Mutating a nanobody against adenine phosphoribosyltransferase

The target was adenine phosphoribosyltransferase from Frankia casuarinae: MTSIDDAPQRSAAHDAVAEVLRGHIRDIPDWPQPGVVFKDITPLLATPTAFGVVIGALADAARALGATTIAGIEARGFLLAAPVADRLGTGLVPIRKQGKLPGPTRSASYDLEYGAATIEIHADAVHDGDRVLLVDDVLATGGTAAAAHSLLAAGGGEVVGLAVLMELSFLPGRDRVAPLDVVSLLTI

The starting nanobody, numbered sequentially along its chain, was: QVQLQESGGGLVQAGGSLRLSCAASGSDYTFDAMGWYRQAPGKQRELVAHSILGGRNKYADSVKGRFTISRDNAKNTVYLQMNSLKPEDTAVYYCNAKRLVIGFAEATYWGQGTQVTVSS

A model of the two together, with the target as the first chain:
């Protein structure tokens, strides 16, 4: 494993969620430039039954990992993390790009192909004993997720996993965040 | 424009070996993944192997232990060493390269394909 078995044996329920995602993620050809295909999640967000199914699956992952709080990575991770936190009755920790949070913050940086990026949380966002599930829409290179993990850990939280809608299997994101538990609803 | 040029295909007896090469031109960057797909007559194109930049190589179960993928990033070239070939490996082998673009868009490129025929 676990390459092909990122889930050891996939359940019928997991396959059903993946099918919902495939049916509600729109391919936008030639965006933002010619020769590429962008994965647009807005049909998922706009379809109440599909959105509910996906949020339910993310909430199930949070329960299985024993999460006591949910952290969402801006911007699209917020759209998933907030309803998960609400369904579980937990709090929400917003993780934002540098300069977007008011008041005292902690920050962490990670390398991009062209330069670096910095993300922040409020200095008081997490405490000892917090079990945090990271939530985002896509696991790509893993740089943002790894920085978010370090950031939350430095604040005293235990990151128990990362849950995403889509994992891009042609990139090393899962390896980058190892040994963090990764739950991907759809691998592409 | 990106172009992928395969070489090394041909006819080989079962149990034999072939080495495929694919050189990419027309890009000034290293691809996030380079690899091989294959398509037998009447079947769907299937992944054989991916070399993933900064990650572990991936293989189809049917070729694990027999095929080895490697990459020379300086030459933008990917290789597939195919050992212990079987008649069911007979297919057109297509080079594939993928790049993540800003906004998580994927650029995908394909070669023209090279025939591999394994006789029994």
């Amino acid at each position: 494993m676990t390459s092909i078995d990122d889930a050891p044996q996939r359940s019928a329920a997991h396959d059903a969620v993946a099918e919902v995602l495939r049916g509600h993620i729109r391919d936008i050809p030639d965006w933002p430039q010619p020769g590429v295909v962008f994965k647009d999640i807005t049909p998922l967000l706009a379809t109440p039954t599909a959105f509910g199914v996906v949020i339910g699956a993310l909430a199930d992952a949070a329960r299985a990992l024993g999460a006591t709080t949910i952290a969402g990575i801006e911007a699209r991770g917020f759209l998933l993390a907030a309803p998960v936190a609400d369904r579980l009755g937990t709090g929400l920790v917003p993780i934002r790009k540098q300069g977007k949070l008011p008041g005292p913050t902690r920050s962490a940086s990670y390398d991009l192909e062209y330069g670096a990026a910095t993300i922040e949380i409020h200095a008081d966002a997490v405490h000892d004993g917090d079990r945090v599930l990271l939530v985002d829409d896509v696991l790509a290179t893993g740089g943002t997720a790894a920085a978010a993990h370090s950031l939350l850990a430095a604040g005293g939280g235990e990151v128990v996993g990362l849950a995403v809608l889509m994992e891009l299997s042609f990139l090393p994101g899962r390896d980058r965040v190892a040994p963090l538990d990764v739950v991907s609803l759809l691998t592409i | 424009q990106v172009q992928l040029q395969e070489s090394g295909g041909g006819l080989v007896q079962a149990g034999g070996s072939l080495r495929l090469s694919c050189a990419a031109s027309g890009s000034d960057y290293t691809f996030d993944a380079m690899g091989w797909y294959r398509q037998a007559p009447g079947k769907q194109r299937e992944l054989v192997a991916h070399s993933i930049l900064g990650g572990r190589n991936k293989y189809a179960d049917s070729v694990k232990g027999r095929f080895t993928i490697s990459r020379d990033n300086a030459k933008n070239t990917v290789y597939l060493q195919m050992n212990s070939l079987k008649p069911e490996d007979t297919a057109v082998y297509y080079c594939n390269a993928k790049r993540l673009v800003i906004g998580f868009a994927e650029a995908t490129y394909w070669g023209q394909g090279t025939q591999v025929t394994v006789s029994s």

All structures and outcomes described here were computed, so they are plausible predictions that no experiment has checked.

The first mutant carried R99H in CDR3, and its predicted affinity fell below that of the starting design. The binder's Arg99 had formed a salt bridge with the target's Glu113, which a shorter, mostly uncharged histidine would struggle to keep. That may explain the drop, though the mutant could not be placed reliably on the target. The starting design remained the running best.

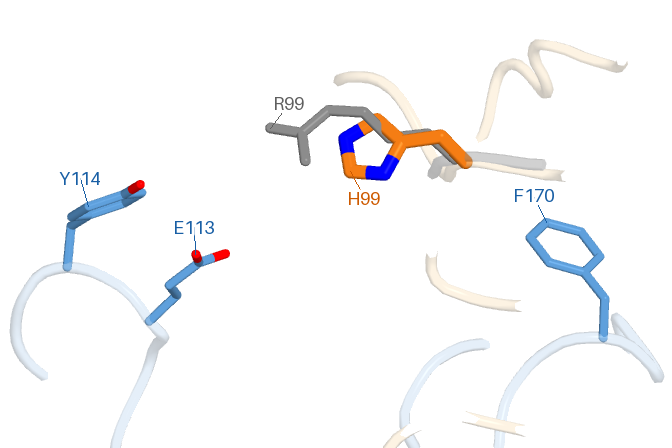
R99H near the target's Glu113, Tyr114 and Phe170, with the old side chain in gray, the new one in orange and target residues in blue. The close-ups each come from a single predicted structure, whose polar contacts are dashed; the text follows the consensus of the predictions, so the two can differ.

The CDR2 mutant I52L, G55A and K58R was predicted to bind worse and was dropped. In the running best, Ile52 lay against the target's Phe170, Leu171 and Pro172, Gly55 grazed Pro172 and Asp175, and Lys58 hydrogen bonded to the backbone of Ser169. The mutations were chemically mild, but they left no trustworthy pose, and none could be singled out.

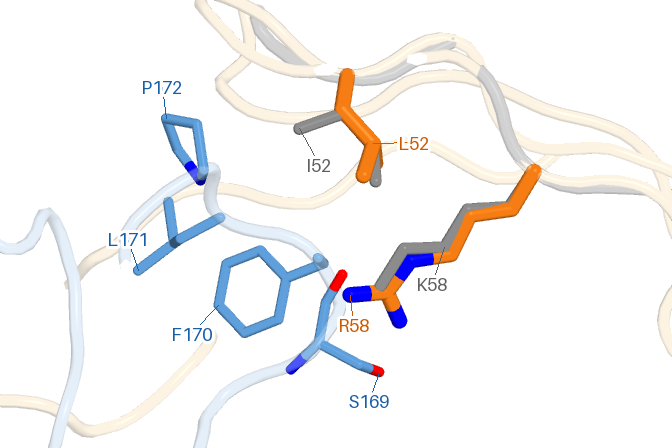
I52L and K58R, overlaid on the earlier design's pose, beside the target's Ser169 to Pro172.

With V101I in CDR3, modelled binding appeared diminished. Val101 had rested against the target's Gln33 and Val36. Isoleucine adds only a methyl group, so space may have been tight, but the mutant's placement was too uncertain to tell. Valine stayed.

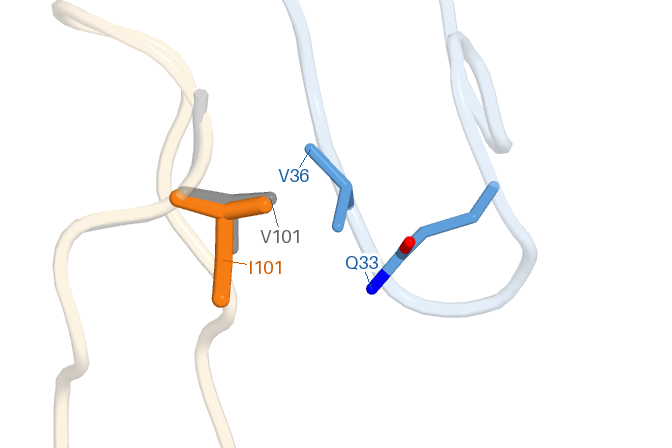
V101I beside the target's Gln33 and Val36.

F104L, also in CDR3, made the nanobody a better binder in the prediction. Phe104 had leaned on the target's Ala140, whereas Leu104 settled among Phe38, Lys39, Val138 and Leu168 and formed a backbone-to-backbone hydrogen bond with Lys39. The binder's Ile102 also gained contact with the target's Pro32. The smaller, branched side chain probably let the loop sit closer to the target's strand while still covering a greasy surface. This mutant became the running best.

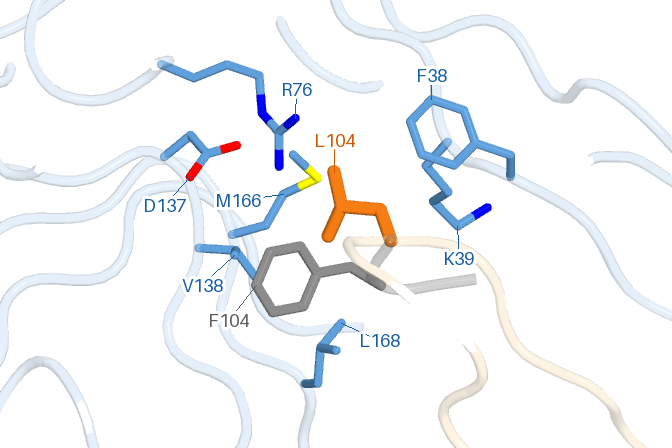
F104L among target residues including Phe38, Lys39, Val138 and Leu168.

Computed affinity after L53F, G55L and L100A stood far below that of the running best, and no dependable pose emerged. The binder's Leu53 and Gly55 had only brushed the target around Pro172, while its Leu100 had covered the target's Phe170 and Leu171. Added bulk in CDR2 or lost hydrophobic cover in CDR3 could each have contributed. All three were discarded.

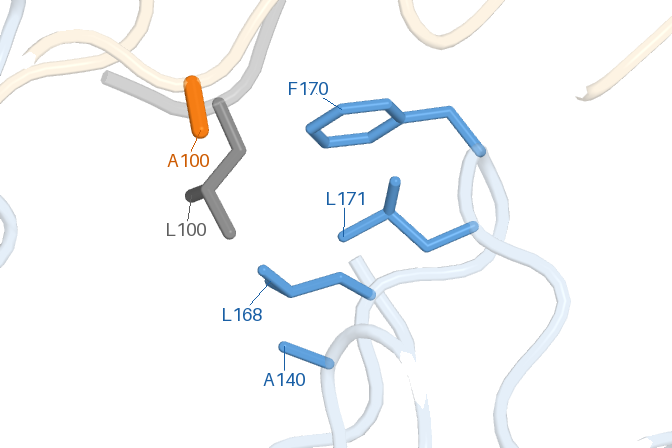
L100A, overlaid on the earlier design's pose, near the target's Ala140, Leu168, Phe170 and Leu171.

The R56T mutant was expected to bind about as well as the running best. Arg56 in CDR2 had lain against the target's Asp175, making a salt bridge and a backbone hydrogen bond. Threonine kept the backbone bond and replaced the salt bridge with a side-chain hydrogen bond, apparently an even trade. The running best did not change.

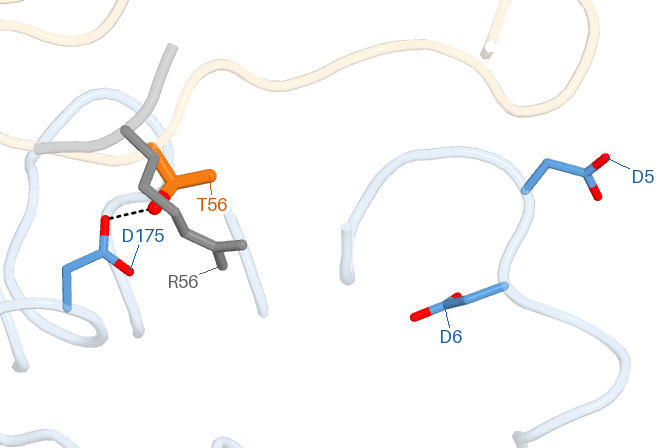
R56T with the target's Asp5, Asp6 and Asp175.

With R56T, R99H and E106I together, predicted binding appeared enhanced, and all three were carried forward. Thr56 again hydrogen bonded to the target's Asp175. By now the binder's Arg99 only skimmed the target's Glu113 and Phe170, so histidine had no salt bridge to break. Ile106 kept the glutamate's backbone pairing with the target's Val37 and its contact with Phe170, although the binder's Ala105 eased off the target's Phe38. A hydrophobic side chain plausibly suited the Phe170 ring better than an acid did, but E106I was never tested alone.

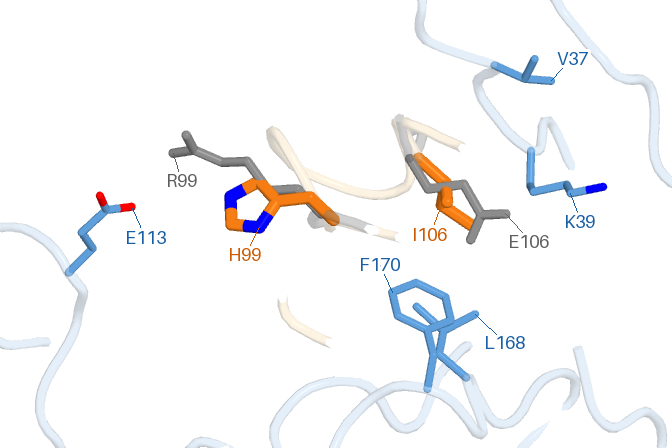
E106I and R99H near the target's Val37, Glu113, Leu168 and Phe170.

G55P made the nanobody a far worse binder in the prediction and was rejected. Proline pressed on the target's Asp175, which glycine had only grazed. The binder's Thr56 lost its backbone hydrogen bond to that aspartate, and its Ile52 and Ala105 lost their packing against the target's Leu171 and Val36, respectively. Glycine allows backbone angles that proline cannot adopt, so the CDR2 turn may have been forced out of shape.

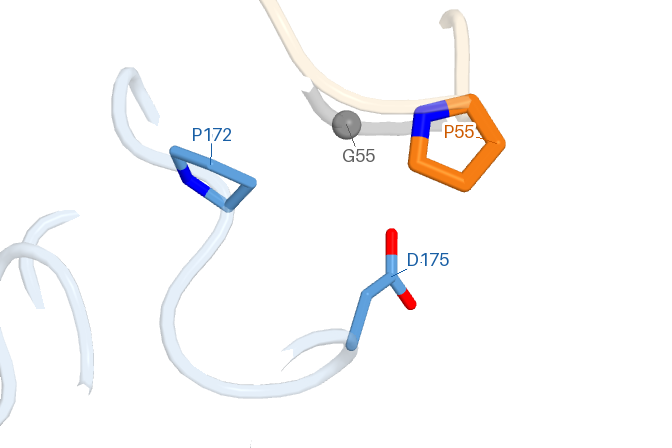
G55P beside the target's Pro172 and Asp175.

Predicted affinity after G54Y, L104F and T108M was lower than that of the running best, and none was kept. Tyr54 and Met108 made only glancing contact with the target's Pro172 and Gly35, respectively. Phe104 lay against the target's Arg76, Asp137 and Val138, giving up leucine's hold on Phe38 and Lys39, backbone bond included. The binder's Leu100 also slipped from the target's Phe170, and its Ile102 from Pro32. Undoing F104L was a likely cause, though the other mutations may have shared in it.

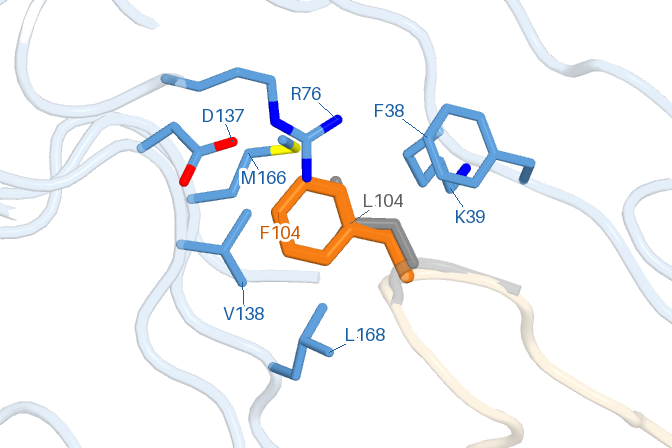
L104F among target residues including Phe38, Lys39, Arg76, Asp137 and Val138.

The G55K mutant was predicted to bind far worse. Lysine settled against the target's Pro172, but the binder's Ile52 lost that same contact, and its Thr56 stopped hydrogen bonding to the target's Asp175. New packing between the binder's Ile106 and the target's Leu168 did not compensate. As with proline, a side chain here seemed to unseat its neighbours, and glycine stayed.

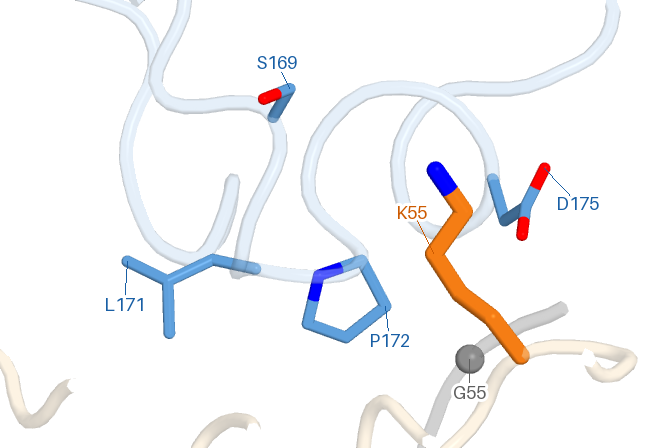
G55K near the target's Ser169, Leu171, Pro172 and Asp175.

In the presence of F31L, T56R and G103A, modelled binding appeared essentially unaffected. Position 31 in CDR1 had no lasting contact before or after, and Ala103 only brushed the target's Arg76 and Leu168. Arg56 exchanged threonine's hydrogen bonds for a salt bridge to the target's Asp175, while the binder's Ala105 came away from the target's Val36. This fit the earlier even trade at position 56, and the running best was retained.

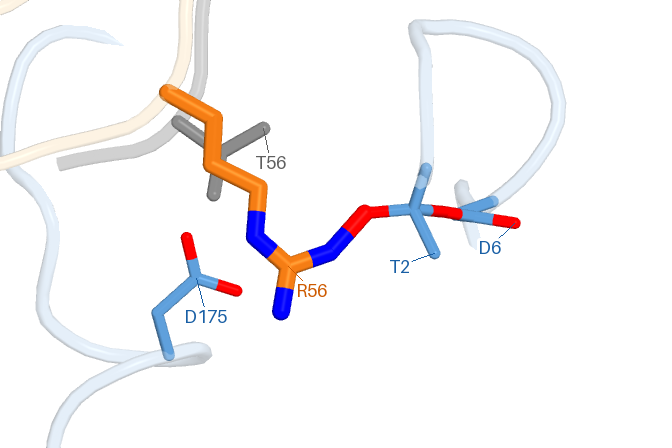
T56R with the target's Thr2, Asp6 and Asp175.

G103P improved the nanobody's predicted binding and joined the running best. Gly103 had made no consistent contact, and proline only lightly touched the target's Phe38 and Arg76. Nearby, the binder's Ile102 gained packing against the target's Trp31, while its Ala105 loosened from Val36. Proline's own contacts hardly explained the gain, so it may have worked by stiffening CDR3 in a useful shape.

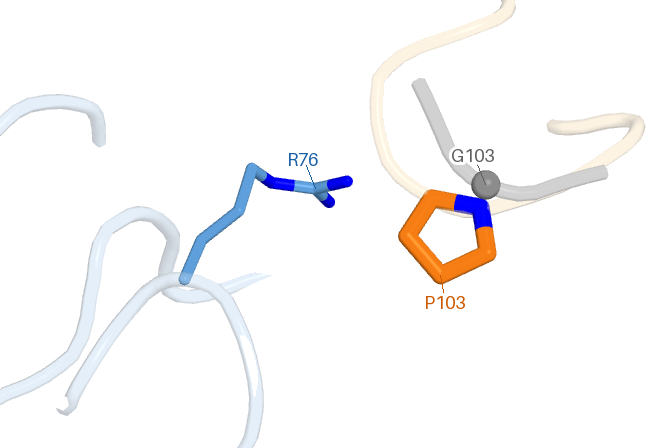
G103P beside the target's Arg76.

Computed affinity after G54V, T56W and L100Q dropped far below that of the running best, and the set was discarded. Val54 made closer contact with the target's Pro172, and Trp56 lay on Asp175 without threonine's hydrogen bonds. Gln100 met the target's Phe170 as well as Leu171, but brought a polar amide to a hydrophobic patch. The added contact probably could not make up for the poorer chemical match, though the separate effects were unresolved.

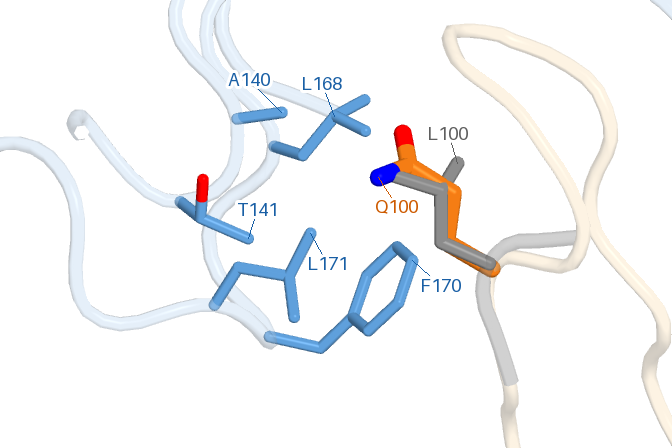
L100Q near target residues including Ala140, Leu168, Phe170 and Leu171.

The K58Q mutant was expected to bind about equally well and was not adopted. Glutamine made the same hydrogen bond to the backbone of the target's Ser169 as lysine had. This suggested that a hydrogen bond donor was enough here, with or without a charge.

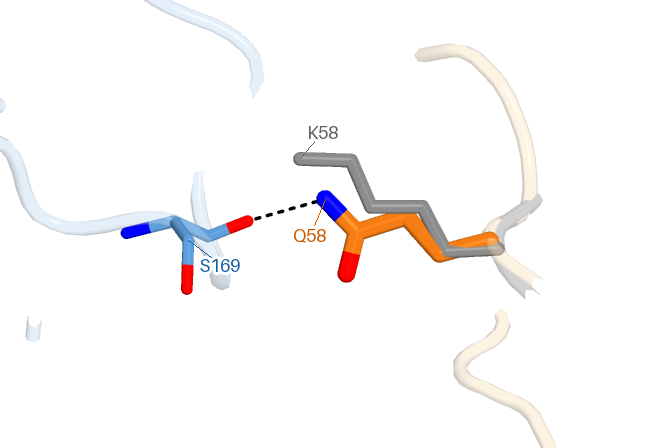
K58Q beside the target's Ser169.

With A33D, L100V and I102V, predicted binding appeared weakened, so the running best stood. In CDR1, Asp33 put a charge against the target's Phe170 where alanine had been, and the binder's Asp32 lost its packing on that ring. Val102 kept the target's Pro32 but no longer reached Trp31. Val100 and Val101 gained contact with the target's Phe170 and Gln33, respectively, but the new charge or the shorter side chains may have cost more.

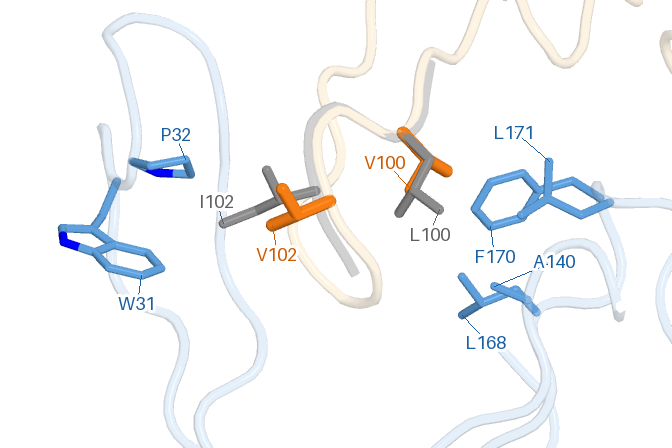
L100V and I102V near target residues including Trp31, Pro32, Phe170 and Leu171.

L104D made the nanobody a worse binder in the prediction. Aspartate kept the backbone bond to the target's Lys39 and the contacts with Phe38 and Val138, and even gained a salt bridge with Arg76. However, it lost leucine's packing against the target's Lys39 and Met166 and sat close to the negative Asp137. Repulsion and the cost of burying a charge probably outweighed the salt bridge. Leucine stayed.

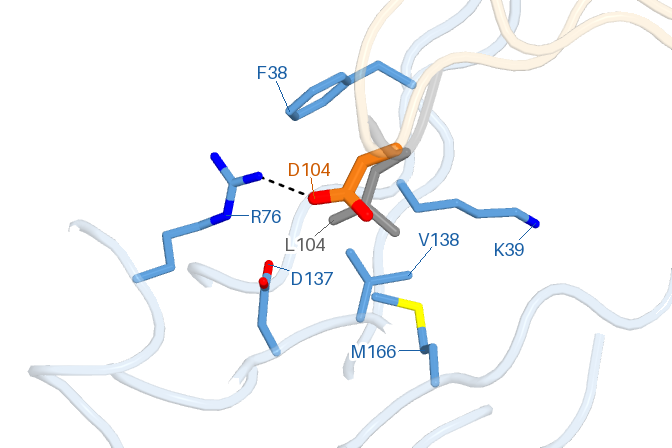
L104D among target residues including Phe38, Lys39, Arg76, Asp137 and Met166.

Predicted affinity after I52P, G55S and A105S stood far below that of the running best, and none was carried forward. Ile52 had spanned the target's Phe170, Leu171 and Pro172, whereas proline scarcely reached Phe170. Ser55 met the target's Pro172 and hydrogen bonded to Asp175. Ser105 firmed up alanine's faint contacts, bonding to the backbone of the target's Trp31 and lying against Val36 and Phe38, and the binder's Val101 picked up the target's Gln33. These gains apparently could not offset losing Ile52, Gly55 or both.

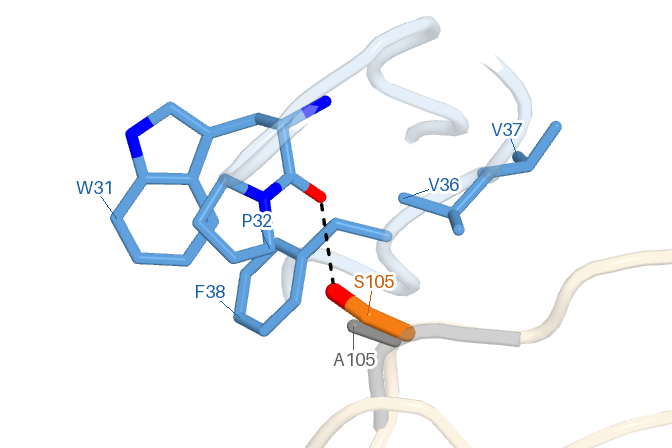
A105S near the target's Trp31, Pro32, Val36, Val37 and Phe38.

The best design overall carried R56T, R99H, G103P, F104L and E106I. It had a confidently modelled interface and was predicted to bind far better than the starting nanobody.

Its sequence was: QVQLQESGGGLVQAGGSLRLSCAASGSDYTFDAMGWYRQAPGKQRELVAHSILGGTNKYADSVKGRFTISRDNAKNTVYLQMNSLKPEDTAVYYCNAKHLVIPLAIATYWGQGTQVTVSS

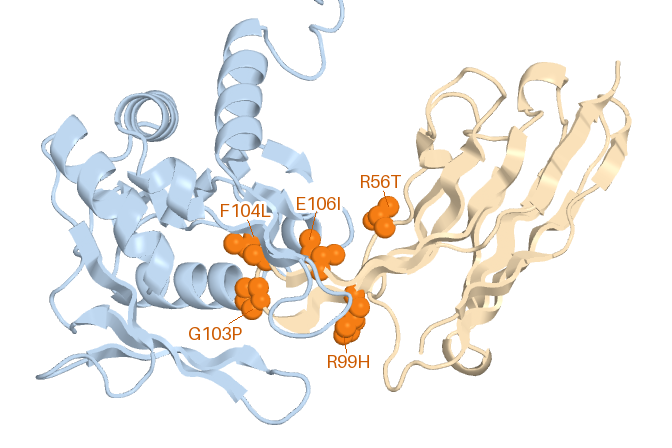
The whole final complex, with the target in pale blue, the binder in pale orange and the side chains that differ from the start as orange spheres.

The predictions favored a binder that surrounded the target's Phe170 and Leu171 with mostly nonpolar contacts. These came from the binder's Ala33, Ile52, Leu100 and Ile106, helped by its Asp32 and Lys98. At the edge of that patch, polar partners were interchangeable: threonine or arginine at binder position 56 for the target's Asp175, and lysine or glutamine at 58 for the backbone of Ser169.

They also favored a hydrophobic CDR3 whose backbone, at positions 104 and 106, paired with the target's strand at Lys39 and Val37. Leucine suited 104 better than an aromatic ring or an acid, and proline suited 103 better than glycine. The binder's Val101 covered the target's Val36, and its Ile102 reached Trp31 and Pro32.

The clearest change to avoid was replacing the binder's Gly55, since every mutant that did so was predicted to bind worse. Isoleucine at 101 was also disfavored. Proline at 52, an acid at 33 and a smaller or polar residue at 100 looked unpromising too, although each was seen only alongside other mutations.